The surface that this antibody covers is mostly helical: two helical stretches of the target, with a short loop at the end of the first. Small alanines leave shallow ground between the side chains, several acidic residues give the patch a negative character, and a few backbone groups are within reach of hydrogen bonds. The target is a bacterial DUF718 domain-containing protein, and the binder is an antibody Fv, with a heavy and a light variable domain. The structures here are computed, and every effect on binding is a model's prediction, not an experimental finding.

Target sequence: MPKFSNVVRCQVKPDAHEAFMAAFDDGPSYPGLQSQFVIKTGEHTYCSCGIWESEEALVAARPQMIGFLDTIRGLLVELSPELGLTDPVSGTVIYEEGLS

Starting antibody, heavy then light chain: VH: EVQLVQSGAEVKKPGESLKISCKASGYNLAALQIGWVRQMPGKGLEWMGIILIHGSDIRYSPSFQGQVTISADKSISTAYLQWSSLKASDTAMYYCARLRQSDYALDYWGQGTLVTVSS VL: DIQMTQSPSSLSASVGDRVTITCQASQDSGFGYNWYQQKPGKAPKLLIYDATNLETGVPSRFSGSGSGTDFTLTISSLQPEDIATYYCQQGYYQLLLTFGQGTKVEIK

Backbone model:
């Protein structure tokens, strides 16, 4: 089965960086999540990235992911009226290379 | 580890105001979510609402919306529950508890604050 | 409105008996199903999280099961120290939580 990836852009309130990072300490464990990392893309902007064993694994985890997001909504700034608090994108992994 | 210490028992008359507190201590308090639970004498547990202390995000149970005020002072890691005008039916034990973000479990509880409202 | 319907409201059993408590959620959230023990005069204590997982320090005679909207707490062999009231709890979207009404467990 092909791997699947999700990427979520968000913007954190100016004084909420520490609270945002702390939220991942006890974040949920998702079956089939193979790796997860968060990148800082600007002064207050972040991108959460996940690699899943399959699309089915991500779909099965979606309720718990939404529940977790609900716990941190107060740390986020609206990106735009159209997007709201987060900008999620997902898709099939079509190229992957292991490096040493 | 988190420890929650609540303010002491209160004896009040109907119509009086009250603000009780829940002070958190321990490690990793930046994402602290503190909920309030009511237990009337001889009754079960009732969810009242929750505050994300650092972000000031507050969510009330529908049954308690407009009945109480939840607030916090993040500089001292303290959450508050307050009434502007107490009723006899507010007589209960009030617990604060930390919500664990991964599973919504309430894994740390305060010792409780007994509020007695009688004429 | 979200509700958890817990049964029975009370039960009386002998030491060593298998005890079963059930909860039914009015809506399936897909997460956040937890169980608590409350002894007289004490704050509640977390027993089971995510329907099936034992919290650290909880005896292995306690177990949780269920999925969807139907959940069960089982005590495989009731002990005298298990006299308490037990509550199920559901987490729901937008940080809503609800408790079952409780089950009082007594020793015959």
């Amino acid at each position: 089965m092909p791997k699947f990836s999700n990427v979520v852009r968000c913007q954190v309130k100016p004084d909420a960086h520490e609270a945002f990072m702390a939220a991942f300490d006890d974040g949920p464990s998702y079956p089939g999540l193979q790796s997860q990392f968060v990148i800082k893309t600007g002064e207050h902007t972040y991108c959460s990235c996940g690699i899943w064993e399959s699309e089915e694994a991500l779909v099965a985890a979606r309720p718990q992911m939404i529940g977790f997001l609900d716990t941190i909504r107060g740390l986020l700034v609206e990106l735009s009226p159209e997007l709201g608090l987060t900008d999620p994108v997902s898709g099939t992994v079509i190229y992957e290379e292991g490096l040493s | 580890e988190v420890q929650l210490v609540q303010s002491g028992a209160e004896v009040k008359k109907p119509g009086e105001s009250l603000k009780i507190s829940c002070k958190a201590s321990g490690y990793n308090l930046a994402a602290l979510q503190i909920g309030w639970v009511r237990q009337m004498p001889g009754k079960g547990l009732e969810w009242m609402g929750i505050i994300l202390i650092h972000g000031s995000d507050i969510r009330y149970s529908p049954s308690f919306q407009g009945q109480v005020t939840i607030s916090a002072d993040k500089s001292i890691s303290t959450a508050y529950l307050q009434w502007s005008s107490l009723k006899a039916s507010d007589t209960a034990m009030y617990y604060c508890a930390r919500l664990r973000q991964s599973d919504y479990a309430l894994d740390y509880w305060g010792q409780g604050t007994l509020v007695t409202v009688s004429s | 409105d979200i509700q958890m319907t817990q049964s029975p409201s009370s039960l009386s059993a002998s030491v060593g008996d298998r005890v079963t408590i059930t909860c039914q959620a009015s809506q399936d959230s897909g997460f956040g199903y937890n169980w608590y023990q409350q002894k007289p005069g004490k704050a509640p204590k977390l027993l089971i999280y995510d329907a099936t997982n034992l919290e650290t320090g909880v005896p292995s005679r306690f177990s949780g099961s269920g999925s969807g909207t139907d959940f069960t707490l089982t005590i495989s062999s009731l002990q005298p120290e298990d006299i308490a009231t037990y509550y199920c709890q559901q987490g729901y979207y937008q940080l809503l939580l609800t408790f079952g009404q409780g089950t009082k467990v007594e020793i015959k």

Antibody residues are numbered sequentially along each chain, not by an antibody scheme. In the starting model, the heavy chain does most of the work. Its CDR-H1 and CDR-H2 lie over the first target helix, around Ala16, Ala19 and Ala22, and reach Leu75 and the backbone of Gly74 on the second. Its CDR-H3 sits between target Asp26, Pro28, Phe68 and Thr71. The light chain covers the other side of the second helix, near target Pro63, Ile66 and Asp70.

The first round pairs two light-chain CDR-L3 substitutions, p.Tyr93Ile and p.Gln94His. Tyr93 packs against target Ile66, while Gln94 uses its own backbone to hydrogen-bond target Asp70. The pair is predicted to diminish binding greatly, so the starting design remains the running best. The model no longer settles on a reliable placement of the antibody, which leaves no new contacts to interpret. Losing the broad aromatic ring at 93 may contribute, but the two changes cannot be separated.

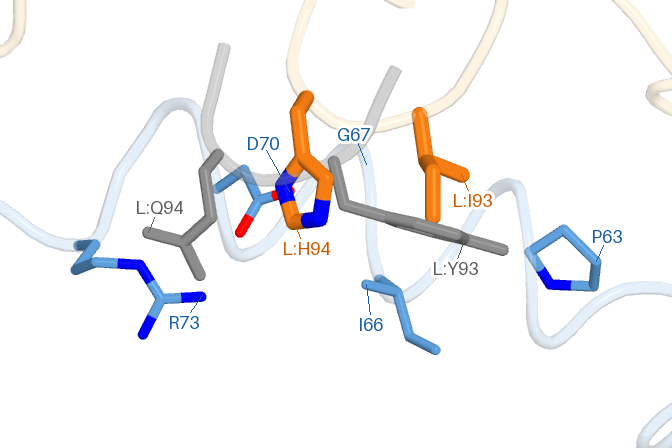
Light-chain p.Tyr93Ile and p.Gln94His near target Pro63, Ile66, Gly67, Asp70 and Arg73, with the old side chains in gray, the new ones in orange and the target's residues in blue. The close-ups each come from a single predicted structure, whose polar contacts are dashed; the text follows the consensus of the predictions, so the two can differ.

The next round combines heavy p.Gln101Pro with light p.Gln94Asp. Heavy Gln101, in CDR-H3, packs among target Ala23, Phe68 and Thr71 and hydrogen-bonds Thr71; light Gln94 makes the backbone hydrogen bond to Asp70 just described. Predicted binding is essentially unchanged, and the running best stays in place. Pro101 still packs on Phe68 and Thr71 and now meets Asp26, but it has no hydrogen bond to Thr71. Light Asp94 keeps the backbone bond and forms a salt bridge with target Arg73, though its negative charge also lies close to target Asp70. These gains and losses probably offset each other.

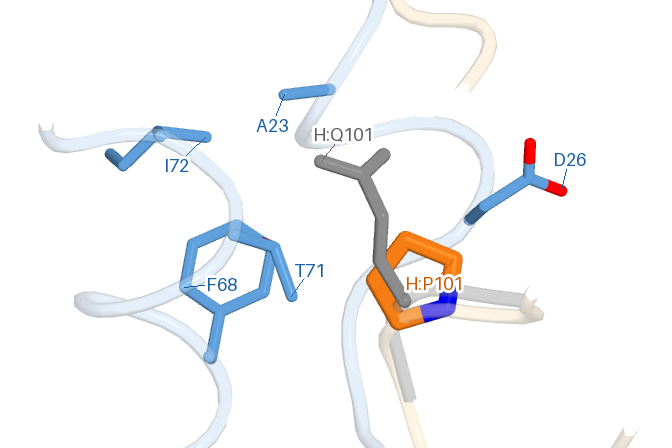
Heavy-chain p.Gln101Pro beside target Ala23, Asp26, Phe68, Thr71 and Ile72.

Histidine is then placed at two sites: heavy p.Ala30His in CDR-H1 and light p.Leu95His in CDR-L3. Ala30 packs on target Ala19, and Leu95 rests against target Asp70 and Thr71. Together the substitutions are predicted to diminish binding greatly, and neither is carried forward. Again the model offers no dependable arrangement of the complex. Histidine is larger than alanine and more polar than leucine, so either site could be at fault; this round does not say which.

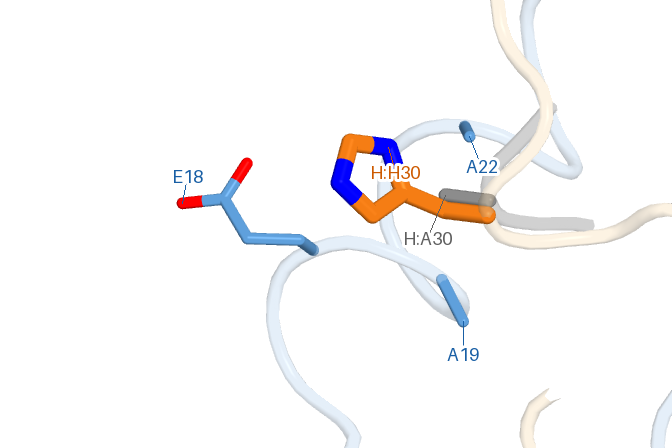
Heavy-chain p.Ala30His, laid onto the earlier design's pose, near target Glu18, Ala19 and Ala22.

A single heavy-chain substitution follows, p.Ser102Val in CDR-H3. Ser102 sits against target Pro28, in the loop that follows the first helix. The change is predicted to diminish binding greatly, and serine is retained. No trustworthy pose emerges for the variant, so the contacts cannot show what fails. One plausible reading is that valine's extra bulk is poorly tolerated beside this loop.

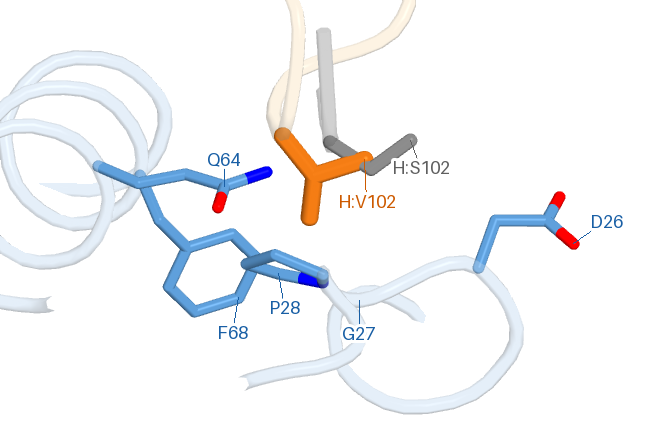
Heavy-chain p.Ser102Val, laid onto the earlier design's pose, with target Asp26, Gly27, Pro28, Gln64 and Phe68.

Attention returns to heavy position 101 with p.Gln101Arg. The glutamine packs on target Ala23, Phe68 and Thr71, with a hydrogen bond to Thr71. This substitution is predicted to boost binding, and Arg101 enters the running best. The arginine keeps that packing and the Thr71 bond, adds a hydrogen bond to Thr71's backbone, and forms a salt bridge with target Asp26. The residue's own backbone also hydrogen-bonds Asp26. A positive charge beside an acidic residue is the likely advantage.

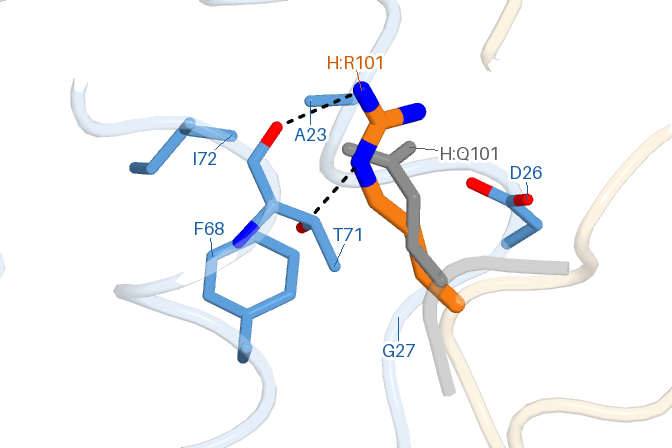
Heavy-chain p.Gln101Arg among target Ala23, Asp26, Gly27, Phe68, Thr71 and Ile72.

Two more heavy-chain substitutions come together: p.Arg59Ile in CDR-H2 and p.Tyr104Arg in CDR-H3. Arg59 lies near target Arg73, a like charge, while Tyr104 packs on target Gly67 and Thr71 and hydrogen-bonds the backbone of Gly67. The pair is predicted to diminish binding greatly, so both original residues stay. Ile59 makes no lasting contact. Arg104 keeps the Gly67 contacts and gains a salt bridge with target Asp70, but loses the packing on Thr71. The new salt bridge evidently does not rescue the design; loss of the aromatic ring may matter, although the contacts alone do not account for so large a drop.

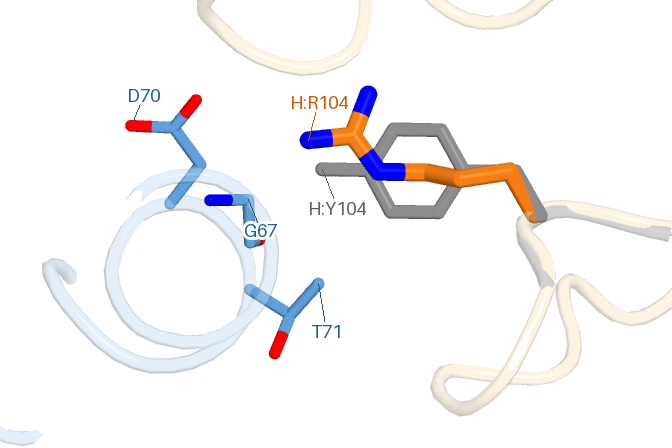
Heavy-chain p.Tyr104Arg near target Gly67, Asp70 and Thr71.

The following round brings in two aromatic residues on the heavy chain, p.Gln33Trp in CDR-H1 and p.His54Tyr in CDR-H2. In the running best, Gln33 packs on target Thr71, and His54 makes only slight contact with target Ala19 and Leu75. Together they are predicted to boost binding, and both are kept. Trp33 packs on Thr71 and hydrogen-bonds its backbone. Tyr54 spreads over Asp15, Ala16, Ala19 and Leu75, with hydrogen bonds to both the side chain and the backbone of Asp15. Heavy Arg59 also gains a hydrogen bond to the backbone of Asp70, whereas the Arg101 salt bridge with Asp26 and light Leu95's packing on Asp70 disappear. Larger aromatic surfaces probably outweigh those losses, but the pair was not split.

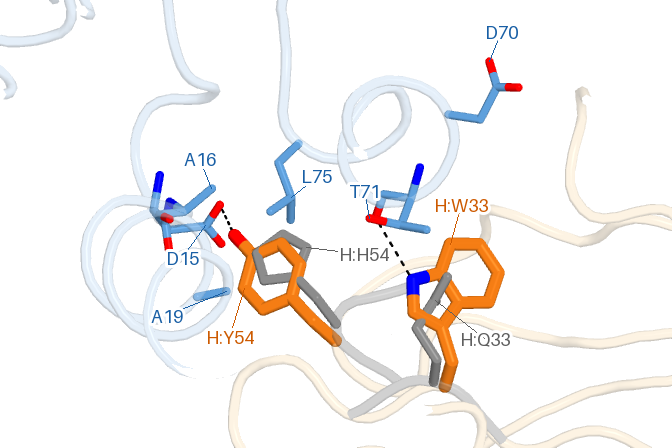
Heavy-chain p.His54Tyr and p.Gln33Trp with target Asp15, Ala16, Ala19, Asp70, Thr71 and Leu75.

Heavy p.Ser102Tyr is now tried alongside light p.Asp50Ala. Ser102 packs on target Gly27 and Pro28 and shares a backbone-to-backbone hydrogen bond with target Asp26; light Asp50, in CDR-L2, only grazes target Gln64. Binding is predicted to diminish, and the running best is unchanged. Tyr102 still packs on Gly27 and Pro28, but the backbone bond is gone. Arg101 loses its own backbone bond to Asp26, and heavy Asp57 loses its contacts with Gly74. Light Ala50 has no steady contact, while light Tyr93 gains packing on Pro63. The bulk of tyrosine may disturb how the loop sits, though the light-chain change cannot be excluded.

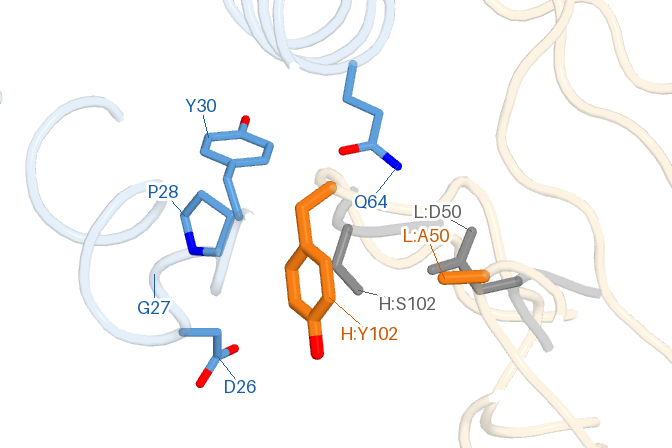
Heavy-chain p.Ser102Tyr and light-chain p.Asp50Ala, with target Asp26, Gly27, Pro28, Tyr30 and Gln64.

In CDR-H1, heavy p.Ala31Leu replaces a small residue that packs on target Ala19 and Ala22. The substitution is predicted to diminish binding, and Ala31 is retained. Leu31 packs on Ala19 and Ala23, and Arg101 recovers its salt bridge with Asp26 while adding a hydrogen bond to Ala23's backbone. Yet Ala30 no longer packs on target Glu18, Leu52 leaves Leu75, and heavy Arg98 loses its salt bridge with Asp26. The larger side chain probably costs more in neighboring contacts than it gains itself.

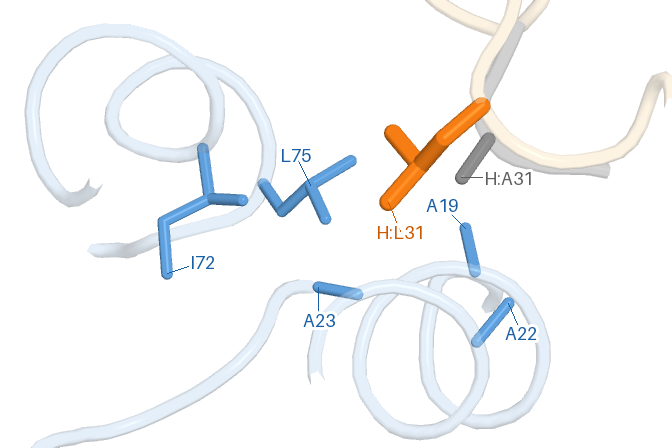
Heavy-chain p.Ala31Leu near target Ala19, Ala22, Ala23, Ile72 and Leu75.

Valine then appears on both chains: heavy p.Gly55Val in CDR-H2 and light p.Ser29Val in CDR-L1. Gly55 makes no steady contact with the target, and Ser29 only brushes target Pro63. The pair is predicted to boost binding, and both join the running best. Val55 packs on target Ala16 and Leu75, while Val29 touches Pro63 as lightly as before. Elsewhere, heavy Asn28 hydrogen-bonds Asp25 and Arg101 regains its salt bridge with Asp26. Tyr54 shifts its packing from Ala19 to Glu18, Asp57 no longer packs on Gly74, and Arg101 gives up its bond to Thr71's backbone. Added nonpolar surface at 55 is the clearest likely benefit, but a share from light Val29 remains possible.

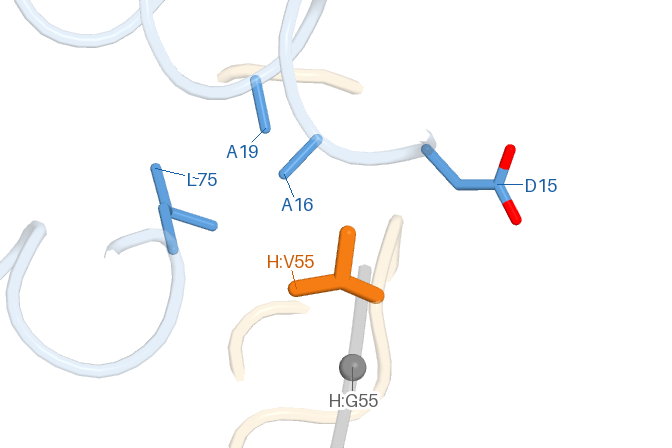
Heavy-chain p.Gly55Val beside target Asp15, Ala16, Ala19 and Leu75.

Light p.Leu95Asn tests a CDR-L3 position on its own. In the running best, Leu95 packs on target Thr71. The substitution is predicted to diminish binding greatly, so leucine stays. Asn95 merely skims Asp70, without the Thr71 packing. Light Phe31 also loses its contact with Gly67, light Gln94 its side-chain hydrogen bond to Asp70, and heavy Asn28 its bond to Asp25; new packing of heavy Ala30 and Tyr54 on Ala19 does not compensate. A polar side chain likely serves poorly where leucine provides nonpolar contact.

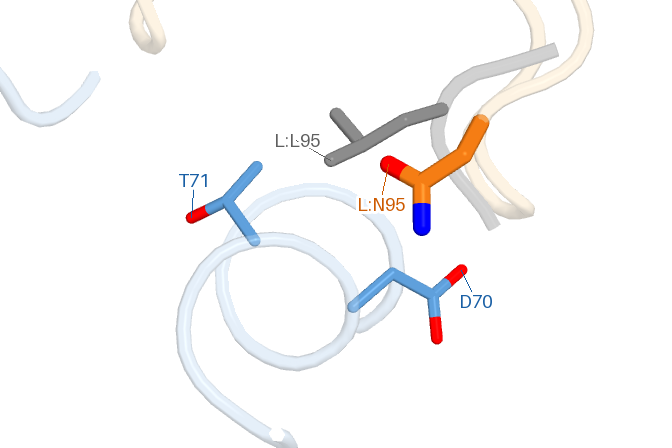
Light-chain p.Leu95Asn near target Asp70 and Thr71.

Heavy position 101 is revisited with p.Arg101Pro. Arg101 now packs on target Ala23, Asp26, Phe68 and Thr71, forms a salt bridge and a backbone hydrogen bond with Asp26, and hydrogen-bonds Thr71. Its replacement is predicted to diminish binding greatly, and arginine is kept. Pro101 retains only packing on Phe68 and Thr71. The loss of positive charge beside Asp26 is a likely cause, together with the missing hydrogen bonds.

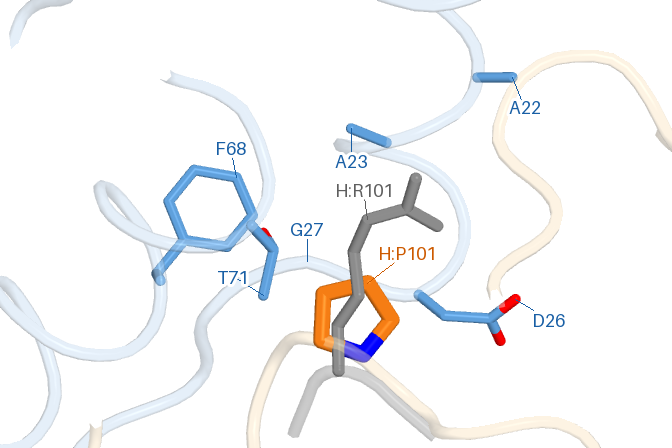
Heavy-chain p.Arg101Pro with target Ala22, Ala23, Asp26, Gly27, Phe68 and Thr71.

The same arginine, with the same contacts, is next exchanged in p.Arg101Leu. This too is predicted to diminish binding greatly, leaving the running best as it was. Leu101 packs on Ala23 and Asp26 but makes no polar contact. Heavy Tyr104 gains a hydrogen bond to Thr71 and Arg59 one to its backbone, yet Trp33 loses its own bond there, Asn28 releases Asp25, and Ala31 leaves Ala22. Nonpolar bulk does not appear to replace arginine's charge.

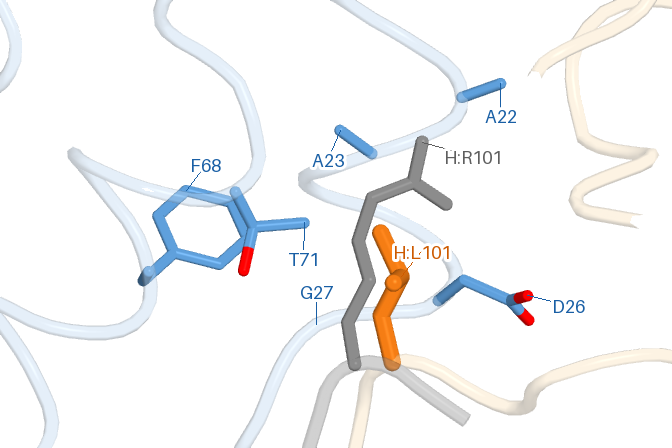
Heavy-chain p.Arg101Leu among target Ala22, Ala23, Asp26, Gly27, Phe68 and Thr71.

Another round joins heavy p.Arg101Asn to light p.Leu95Lys. Arg101 holds Asp26 and Thr71 as before, and Leu95 packs on Thr71. The combination is predicted to diminish binding greatly, and neither substitution is adopted. The model finds no convincing pose, so there are no new contacts to compare. Asparagine lacks arginine's charge and lysine is less suited than leucine to nonpolar packing, but their separate effects remain unknown.

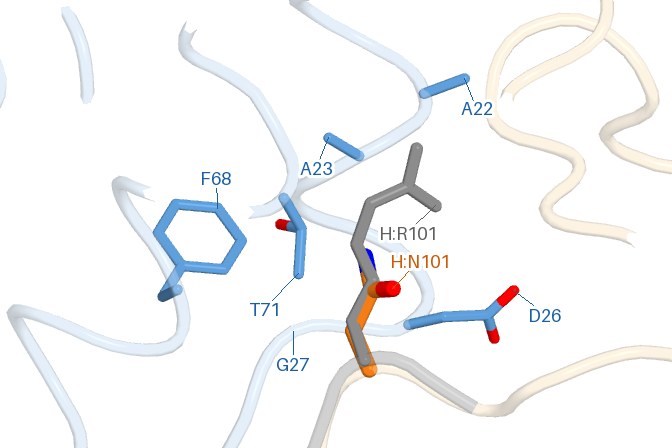
Heavy-chain p.Arg101Asn near target Ala22, Ala23, Asp26, Gly27, Phe68 and Thr71.

In CDR-H2, heavy p.Asp57Ser changes a residue whose side chain hydrogen-bonds the backbone of target Gly74. The substitution is predicted to diminish binding, and Asp57 is retained. Ser57 only grazes Gly74. Arg59's hydrogen bond to the backbone of Asp70 and light Gln94's side-chain bond to Asp70 are lost as well. Serine's shorter side chain probably cannot maintain the Gly74 contact.

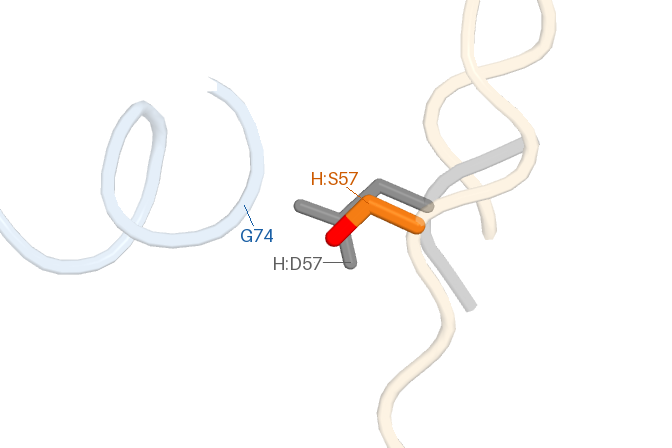
Heavy-chain p.Asp57Ser beside target Gly74.

The overall best is therefore the design with Trp33, Tyr54, Val55 and Arg101 in the heavy chain and Val29 in the light chain. Relative to the start, it is predicted to boost binding greatly, with a confidently modeled interface.

Final antibody, heavy then light chain: VH: EVQLVQSGAEVKKPGESLKISCKASGYNLAALWIGWVRQMPGKGLEWMGIILIYVSDIRYSPSFQGQVTISADKSISTAYLQWSSLKASDTAMYYCARLRRSDYALDYWGQGTLVTVSS VL: DIQMTQSPSSLSASVGDRVTITCQASQDVGFGYNWYQQKPGKAPKLLIYDATNLETGVPSRFSGSGSGTDFTLTISSLQPEDIATYYCQQGYYQLLLTFGQGTKVEIK

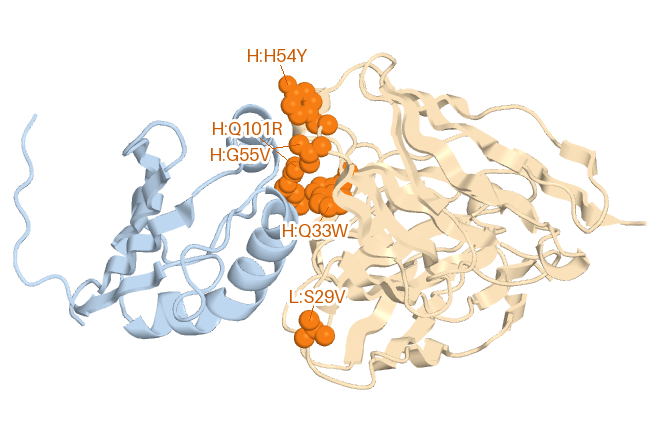
The whole final complex, with the target in pale blue, the binder in pale orange and the side chains that differ from the start as orange spheres.

For this target, the predictions favor a positively charged arginine at heavy 101, where it can meet Asp26 and Thr71. Proline and leucine each fare much worse in its place, and asparagine does so alongside a second change. Heavy 102 is best left as a small serine by the Gly27–Pro28 loop: valine alone is strongly disfavored, and tyrosine does poorly in a pair. Over the alanine-rich helix, alanine at heavy 31 is preferred to leucine, and alanine at 30 is a cautious choice because histidine there was tested only in combination.

Aromatic residues at heavy 33 and 54 are favored as a pair, as is valine at heavy 55 together with valine at light 29. Heavy Asp57 should stay to reach the backbone of Gly74. On the light chain, a nonpolar leucine at 95 suits Thr71; asparagine alone is strongly disfavored, and histidine and lysine fail in company. Keeping tyrosine at heavy 104 and light 93 is prudent, though neither was tested alone. What to avoid, then, is bulk at heavy 31 and 102, a polar replacement at light 95, and the loss of positive charge facing Asp26.